User: The target is a type II toxin-antitoxin system RelE/ParE family toxin from bacteria: MSWRVVLRPEVEGDVAEAAGWYEERHKGLGAMFVEEVITVWDELAENPLLNSRRDQAKNVRWRYPKRFPYRIVYEVFDEERVVVVAAVLHATRADRHWRARV

The starting nanobody, numbered sequentially rather than by an antibody scheme, is: QVQLVESGGGLVQAGGSLRLACIASGRTFRRLSMAWFRQAPGKEREFVAAILSIDGSTYYGESVKGRFTISRDNAKNTVYLQMNRLKPEDTAVYFCAATVFSSPSLIRNEGYFFWGQGTQVTVSS

Predicted starting complex, target first:
């Protein structure tokens, strides 16, 4: 049973900034980062509730790519079978940066 | 890992048609916006066409609008470029490219993170 994964507009900028930064450090690393982000989004489409759950007050969760210190923050809308990706931000960024989007 | 492989290039007479294909391997193809770029000798790489993942909207470079059609088949993980009424000026290496974006960066090289090796299209007079 699959879920529809939708991105907030800010997420394109998040991914572009991170991928650009990695690509400047090493050719191909930006593409590797994007591929891992896509992998997480595919996993969310299969089951957004597995291997996650961080926020106590909201149905907001996050996951990490395998090799990159970025948090992929998303909301789950159970009845609609929709996952809304809200942010892709470095794990050291304060929570307020993604909370403004949810 | 996402890999893109182009096919369908070749030699064709002016006025003829060719259909290019780009097969994507790896993760979910349907999350990728796909595009074709081309590069003729001595020229900068030029945007040809794009098809968005989000809604299937299509965009075309001015020089090919009305002659080329981009389409996708999600079941086959393939994007196509139908090229009609070909002109010698269409001679180039055609590259398939992919991104997760759907914003204005679609017409620029920097908006694409995955690239194929290219396929040669030659249009003779």
């Amino acid at each position: 049973m699959s879920w529809r994964v939708v991105l907030r507009p800010e997420v394109e900028g998040d991914v572009a900034e991170a991928a650009g930064w990695y690509e400047e450090r090493h050719k191909g690393l930006g593409a590797m980062f994007v591929e891992e982000v896509i992998t997480v989004w595919d996993e969310l489409a299969e089951n957004p509730l597995l291997n996650s759950r961080r926020d106590q007050a909201k149905n907001v969760r996050w996951r990490y790519p395998k090799r990159f210190p970025y948090r992929i923050v998303y909301e789950v809308f159970d009845e609609e079978r929709v996952v809304v990706v809200a942010a892709v931000l470095h794990a050291t960024r304060a929570d307020r940066h993604w909370r403004a989007r949810v | 890992q996402v890999q893109l492989v182009e096919s369908g290039g070749g030699l064709v007479q002016a006025g003829g048609s060719l259909r290019l294909a780009c097969i994507a391997s790896g993760r979910t193809f349907r999350r990728l916006s796909m595009a074709w770029f081309r590069q003729a000798p001595g020229k900068e790489r030029e945007f040809v066409a794009a098809i968005l993942s989000i809604d299937g909207s299509t965009y075309y470079g001015e020089s090919v609008k009305g002659r080329f059609t981009i389409s996708r088949d999600n079941a086959k993980n393939t994007v196509y470029l139908q090229m009609n009424r070909l002109k010698p000026e269409d001679t180039a290496v055609y590259f398939c490219a992919a991104t997760v974006f759907s914003s204005p960066s679609l017409i620029r090289n920097e908006g694409y993170f995955f690239w194929g090796q290219g396929t040669q299209v030659t249009v003779s007079s």

Reply: All structures and binding outcomes discussed here are computed predictions, not measurements.

User: What does F101W in the binder's CDR3 do?

Reply: It reduces predicted binding. Tryptophan enlarges the aromatic side chain, but neither this variant nor the starting design can be placed reliably on the target, so contacts offer no explanation.

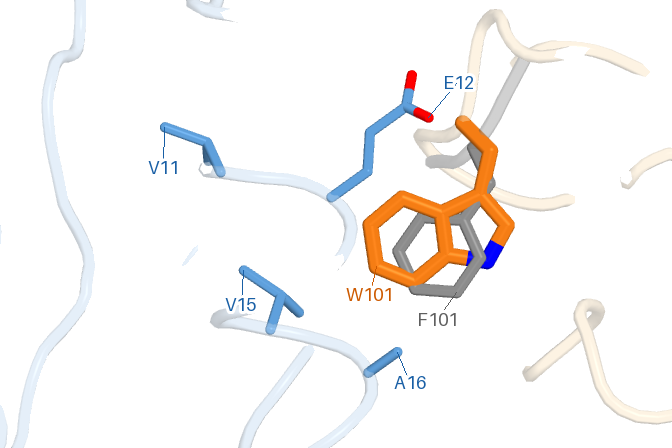
F101W near target E12, V15 and A16, with the old side chain gray, the new one orange and target residues blue. These views use one predicted model apiece and draw its polar contacts as dashes; the text goes by what most predictions agree on, which may be fewer bonds.

User: And S102T, next door?

Reply: Predicted binding is improved. A credible pose appears, in which T102 hydrogen bonds to target E12 through both backbone and side chain. Serine also has a hydroxyl, so threonine's branching may help by steadying the loop. This variant becomes the template, the best design so far and the base for further substitutions.

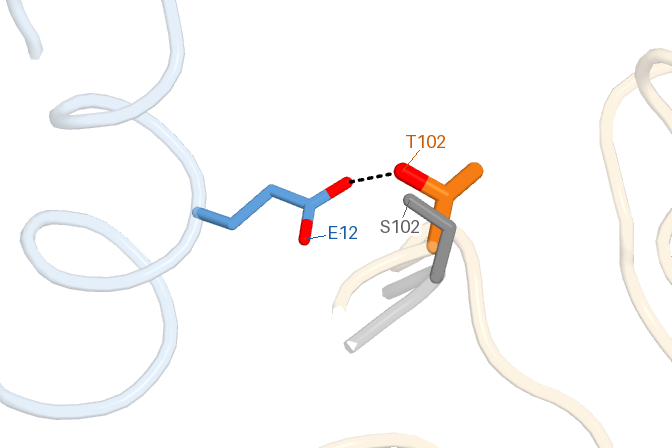
S102T beside target E12.

User: What about R27L and R31K in CDR1, with T102Y and F114T in CDR3?

Reply: Together they greatly reduce predicted binding, leaving no reliable pose. In the template, R27 forms salt bridges with target E35 and D42 and a hydrogen bond to T39, while R31 grazes target W41 and D42. T102 bonds to target E12, and F114 rests against target A31, V34 and E35. Any of these substitutions could be responsible.

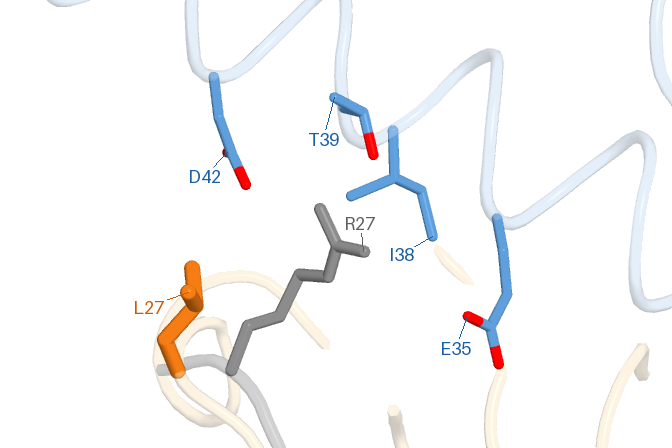
R27L, with the variant laid onto the template's pose, near target E35, T39 and D42.

User: How does T28S in CDR1 fare?

Reply: Predicted binding is essentially unchanged. Neither threonine nor serine keeps a steady contact with the target here, which may be why losing a methyl group matters little. The template retains T28.

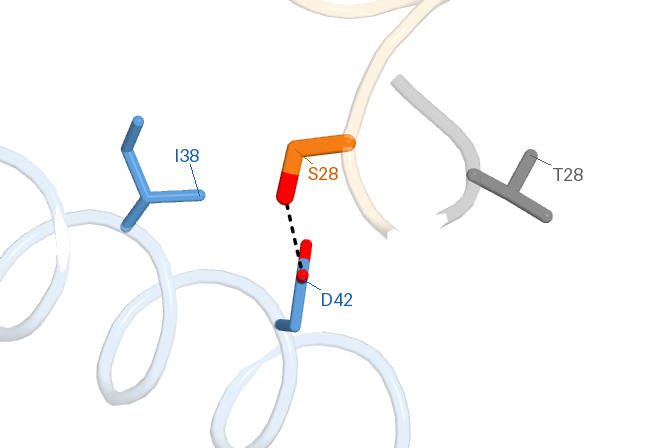
T28S near target I38 and D42.

User: What happens with F114Y?

Reply: Predicted binding is sharply reduced, and the pose becomes uncertain. The phenylalanine ring lies against target A31, V34 and E35. Tyrosine's added hydroxyl may crowd this largely nonpolar patch or lack a bonding partner there.

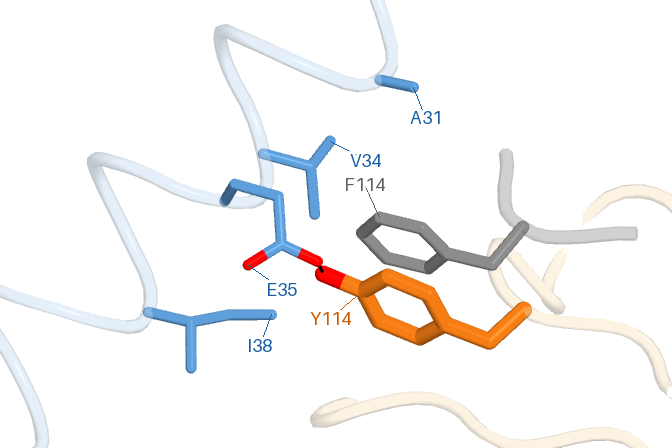
F114Y with target A31, V34 and E35.

User: Suppose R30S and L32F in CDR1 are combined with T102S and L106G in CDR3?

Reply: That leaves predicted binding about the same. Position 30 has no lasting contact either way, and S102 keeps threonine's hydrogen bonds to target E12. F32 gains packing against target I38, as does framework V2 against target E35. However, G106 gives up leucine's contacts with target E12 and A16, F101 leaves target V15, and S103 loses its backbone bond to target E12. Gains and losses plausibly cancel, and the template stays.

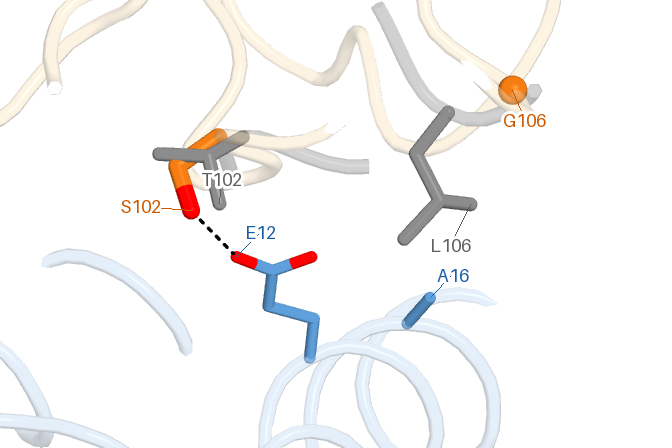
T102S and L106G near target E12 and A16.

User: What does F113Y in CDR3 do?

Reply: On this template, it greatly reduces predicted binding. F113 covers target A19, G20, G30, A31 and V34, mostly small residues that let a ring lie close to the helices. The tyrosine variant has no dependable pose, so the contacts do not show why the hydroxyl is costly here.

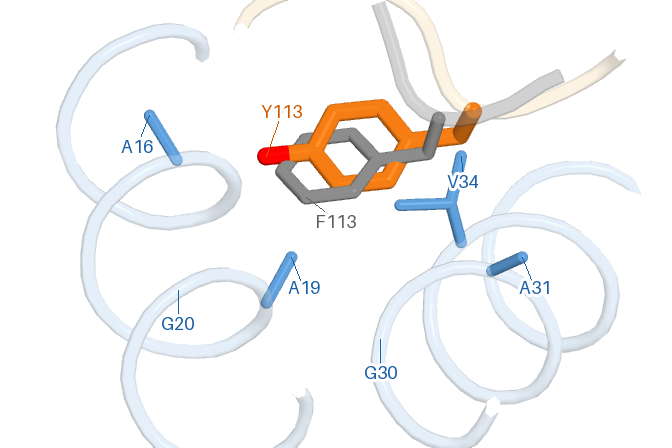
F113Y among target A19, G20, G30, A31 and V34.

User: And R27F, L106V, F113K and F114I together?

Reply: Predicted binding is reduced by a wide margin, with no trustworthy placement. The variant removes the charge that pairs with target E35 and D42, shortens the leucine touching target E12 and A16, and replaces both rings over target A31 and V34. Lysine seems poorly suited to that nonpolar surface, but its effect is not isolated.

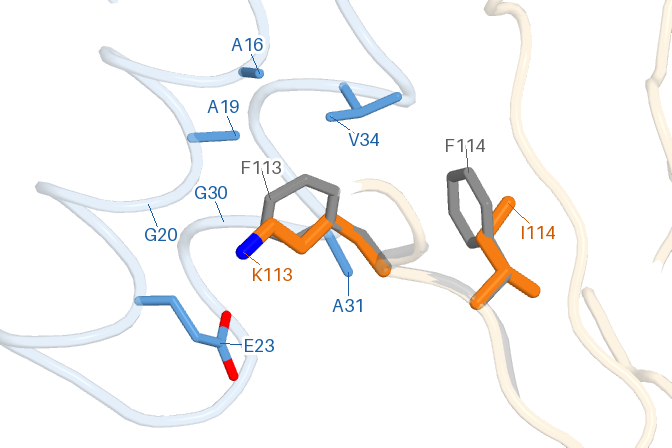
F113K and F114I, overlaid on the template's pose, near target A19, G30, A31 and V34.

User: How about R31N, L32Y, L106H and F114M?

Reply: This combination strongly reduces predicted binding and leaves the pose unresolved. R31 and L32 have little contact to lose, whereas L106 sits against target E12 and A16, and F114 against target A31, V34 and E35. Disturbed CDR3 packing is one possible cause, though the CDR1 substitutions could contribute.

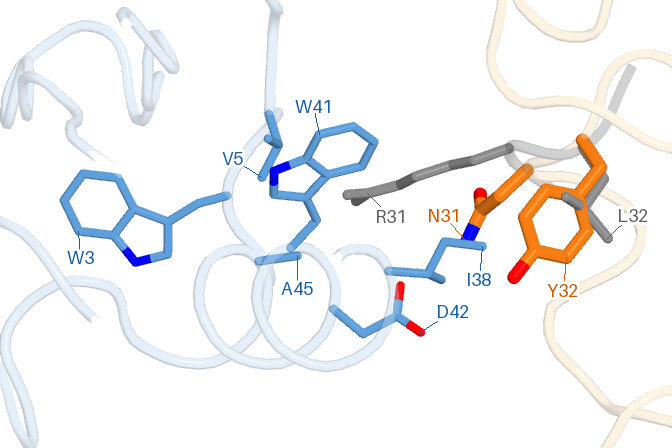
R31N and L32Y, overlaid on the template's pose, near target I38, W41 and D42.

User: What comes of T102L?

Reply: Predicted binding is reduced, and no clear pose emerges. Leucine lacks the hydroxyl that both threonine and serine offer to target E12, suggesting that this carboxylate prefers a small hydrogen-bonding neighbor.

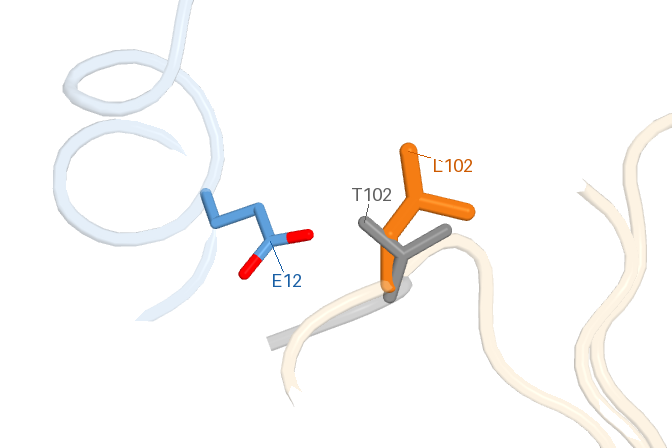
T102L beside target E12.

User: And F113W?

Reply: It reduces predicted binding. Tryptophan's larger ring system may fit poorly where phenylalanine lies over target A19, G20, G30, A31 and V34, but without a reliable pose this remains a guess.

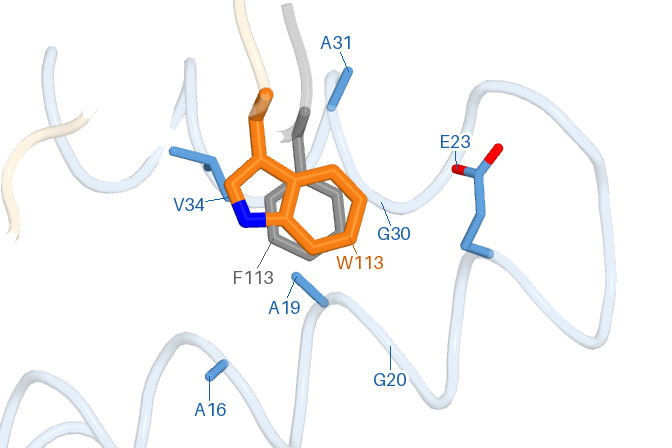
F113W near target A19, G20, E23, G30 and V34.

User: What about V100Q in CDR3?

Reply: Predicted binding is heavily reduced. V100 makes a hydrophobic contact with target I38, whereas the glutamine variant cannot be placed with confidence. A longer, polar side chain is probably a poor partner for that isoleucine.

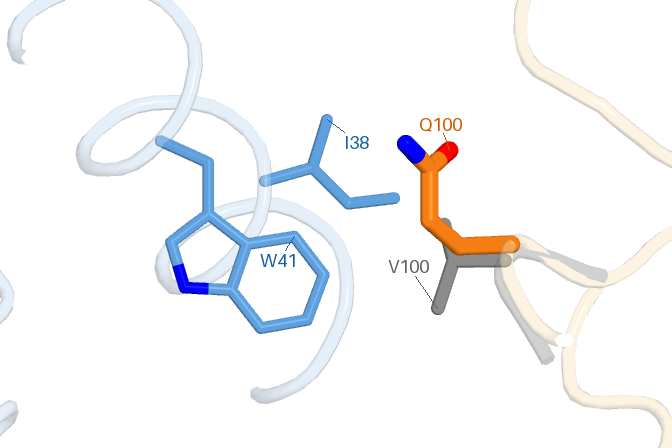
V100Q near target I38 and W41.

User: What happens with T28S, R31W and F113Y, plus S53W in CDR2?

Reply: Predicted binding is greatly improved. Where R31 only brushes the surface, W31 nestles against target V5, L7, I38 and W41 and hydrogen bonds to D42. Tryptophan suits such a site, pairing a broad nonpolar face with an NH donor. Positions 28 and 53, previously without steady contacts, also engage: S28 touches target I38 and bonds to D42, and W53 leans on target L7.

Y113 keeps most of phenylalanine's packing, reaches target E23 and hydrogen bonds to the backbone of target G20. Meanwhile, R27 loses its bond to target T39, and L106 its contact with target A16.

Alone, T28S is neutral and F113Y very unfavorable, so one or both tryptophans may drive the gain or alter how the others fit. No single substitution can take the credit, and all four enter the template.

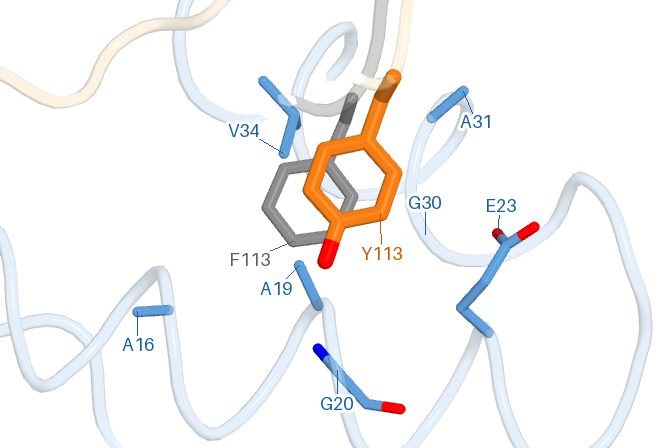
F113Y with target A19, G20, E23, G30, A31 and V34.

User: How does R27I fare?

Reply: It improves predicted binding. In the current template, R27 forms a salt bridge with target E46; I27 instead packs against target I38. Binder Q1 loses its packing and backbone bond to target E35, and V2 trades its own backbone bond to that residue for packing. Extending the hydrophobic cluster around target I38 may be worth more than the salt bridge. R27I is carried forward.

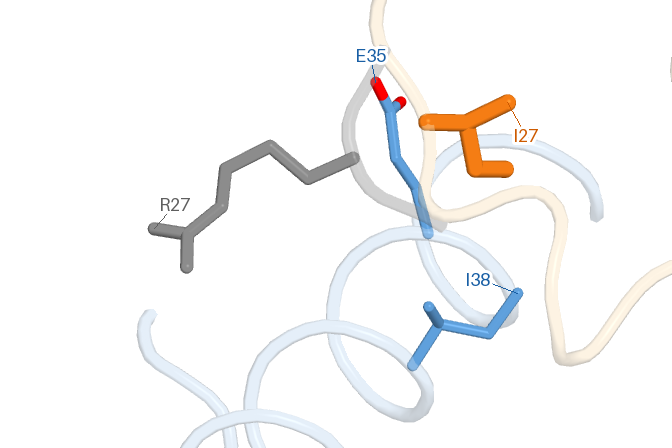
R27I, with the previous binder laid onto the new pose, near target E35 and I38.

User: What does F114N do?

Reply: Predicted binding is greatly reduced. F114 presses against target A31 and V34, while the smaller, polar asparagine only skims target A31 and E35. A new contact between I27 and target E35 apparently cannot make up for the missing ring.

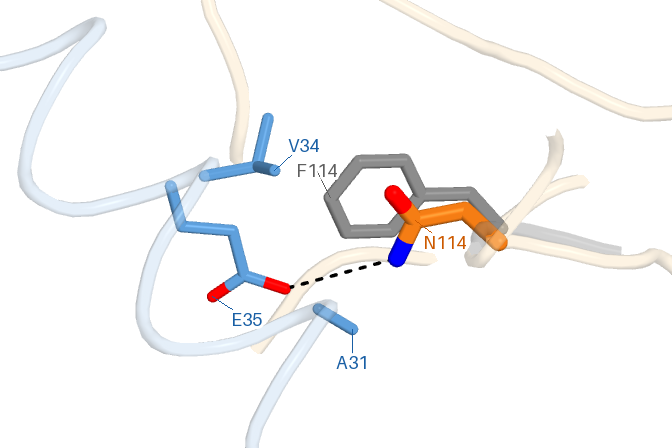
F114N near target A31, V34 and E35.

User: And S28K, L32Q, S103L and L106G?

Reply: They reduce predicted binding severely, and the pose is no longer dependable. In the template, S28 hydrogen bonds to target D42, L32 lightly touches target I38, and both the S103 backbone and L106 engage target E12. With CDR1 and CDR3 altered at once, the cause cannot be singled out.

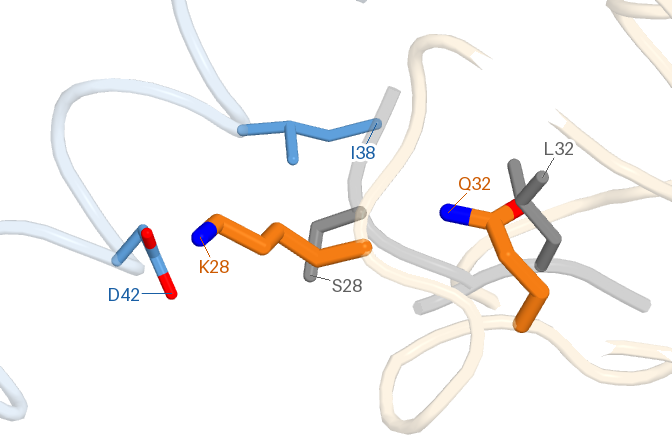
S28K and L32Q near target I38 and D42.

User: Which design is best overall?

Reply: It is the template carrying R27I, T28S, R31W, S53W, S102T and F113Y, with a confidently modelled interface and predicted binding greatly improved over the start: QVQLVESGGGLVQAGGSLRLACIASGISFRWLSMAWFRQAPGKEREFVAAILWIDGSTYYGESVKGRFTISRDNAKNTVYLQMNRLKPEDTAVYFCAATVFTSPSLIRNEGYYFWGQGTQVTVSS

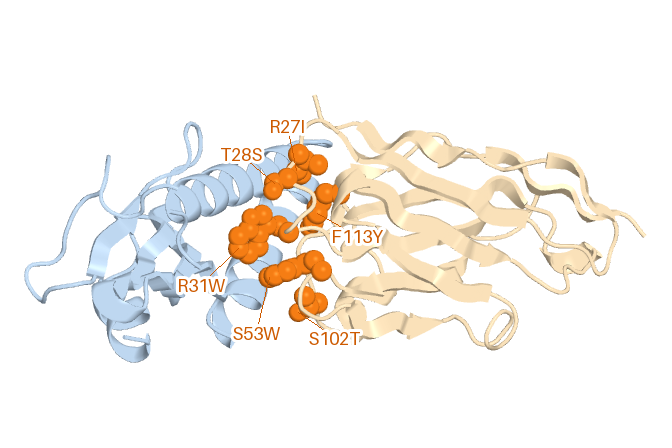
The final complex, with the target pale blue, the binder pale orange and side chains that differ from the start as orange spheres.

User: What does this target want from a binder?

Reply: The predictions favor hydrophobic cover of its helices and neighboring strand, with hydrogen bonds to its acidic residues. In CDR1 and CDR2, that means tryptophan at 31 against target V5, L7, I38 and W41, another at 53 on target L7, and an aliphatic residue at 27 on target I38. Binder S28 and W31 supply the bonds to target D42.

In CDR3, they favor a compact nonpolar residue at 100 against target V34 and I38, and phenylalanine at 101 over target E12, V15 and A16. A small hydroxyl side chain at 102, preferably threonine, holds target E12, supported by the S103 backbone and L106. Rings at 113 and 114 cover the patch around target A31 and V34: phenylalanine at 114, and tyrosine at 113, though the latter is favored only alongside the accompanying CDR1 and CDR2 substitutions.

The predictions argue against tryptophan at 101 or 113, glutamine at 100, leucine at 102, and either adding a hydroxyl to the ring at 114 or replacing it with a small polar group.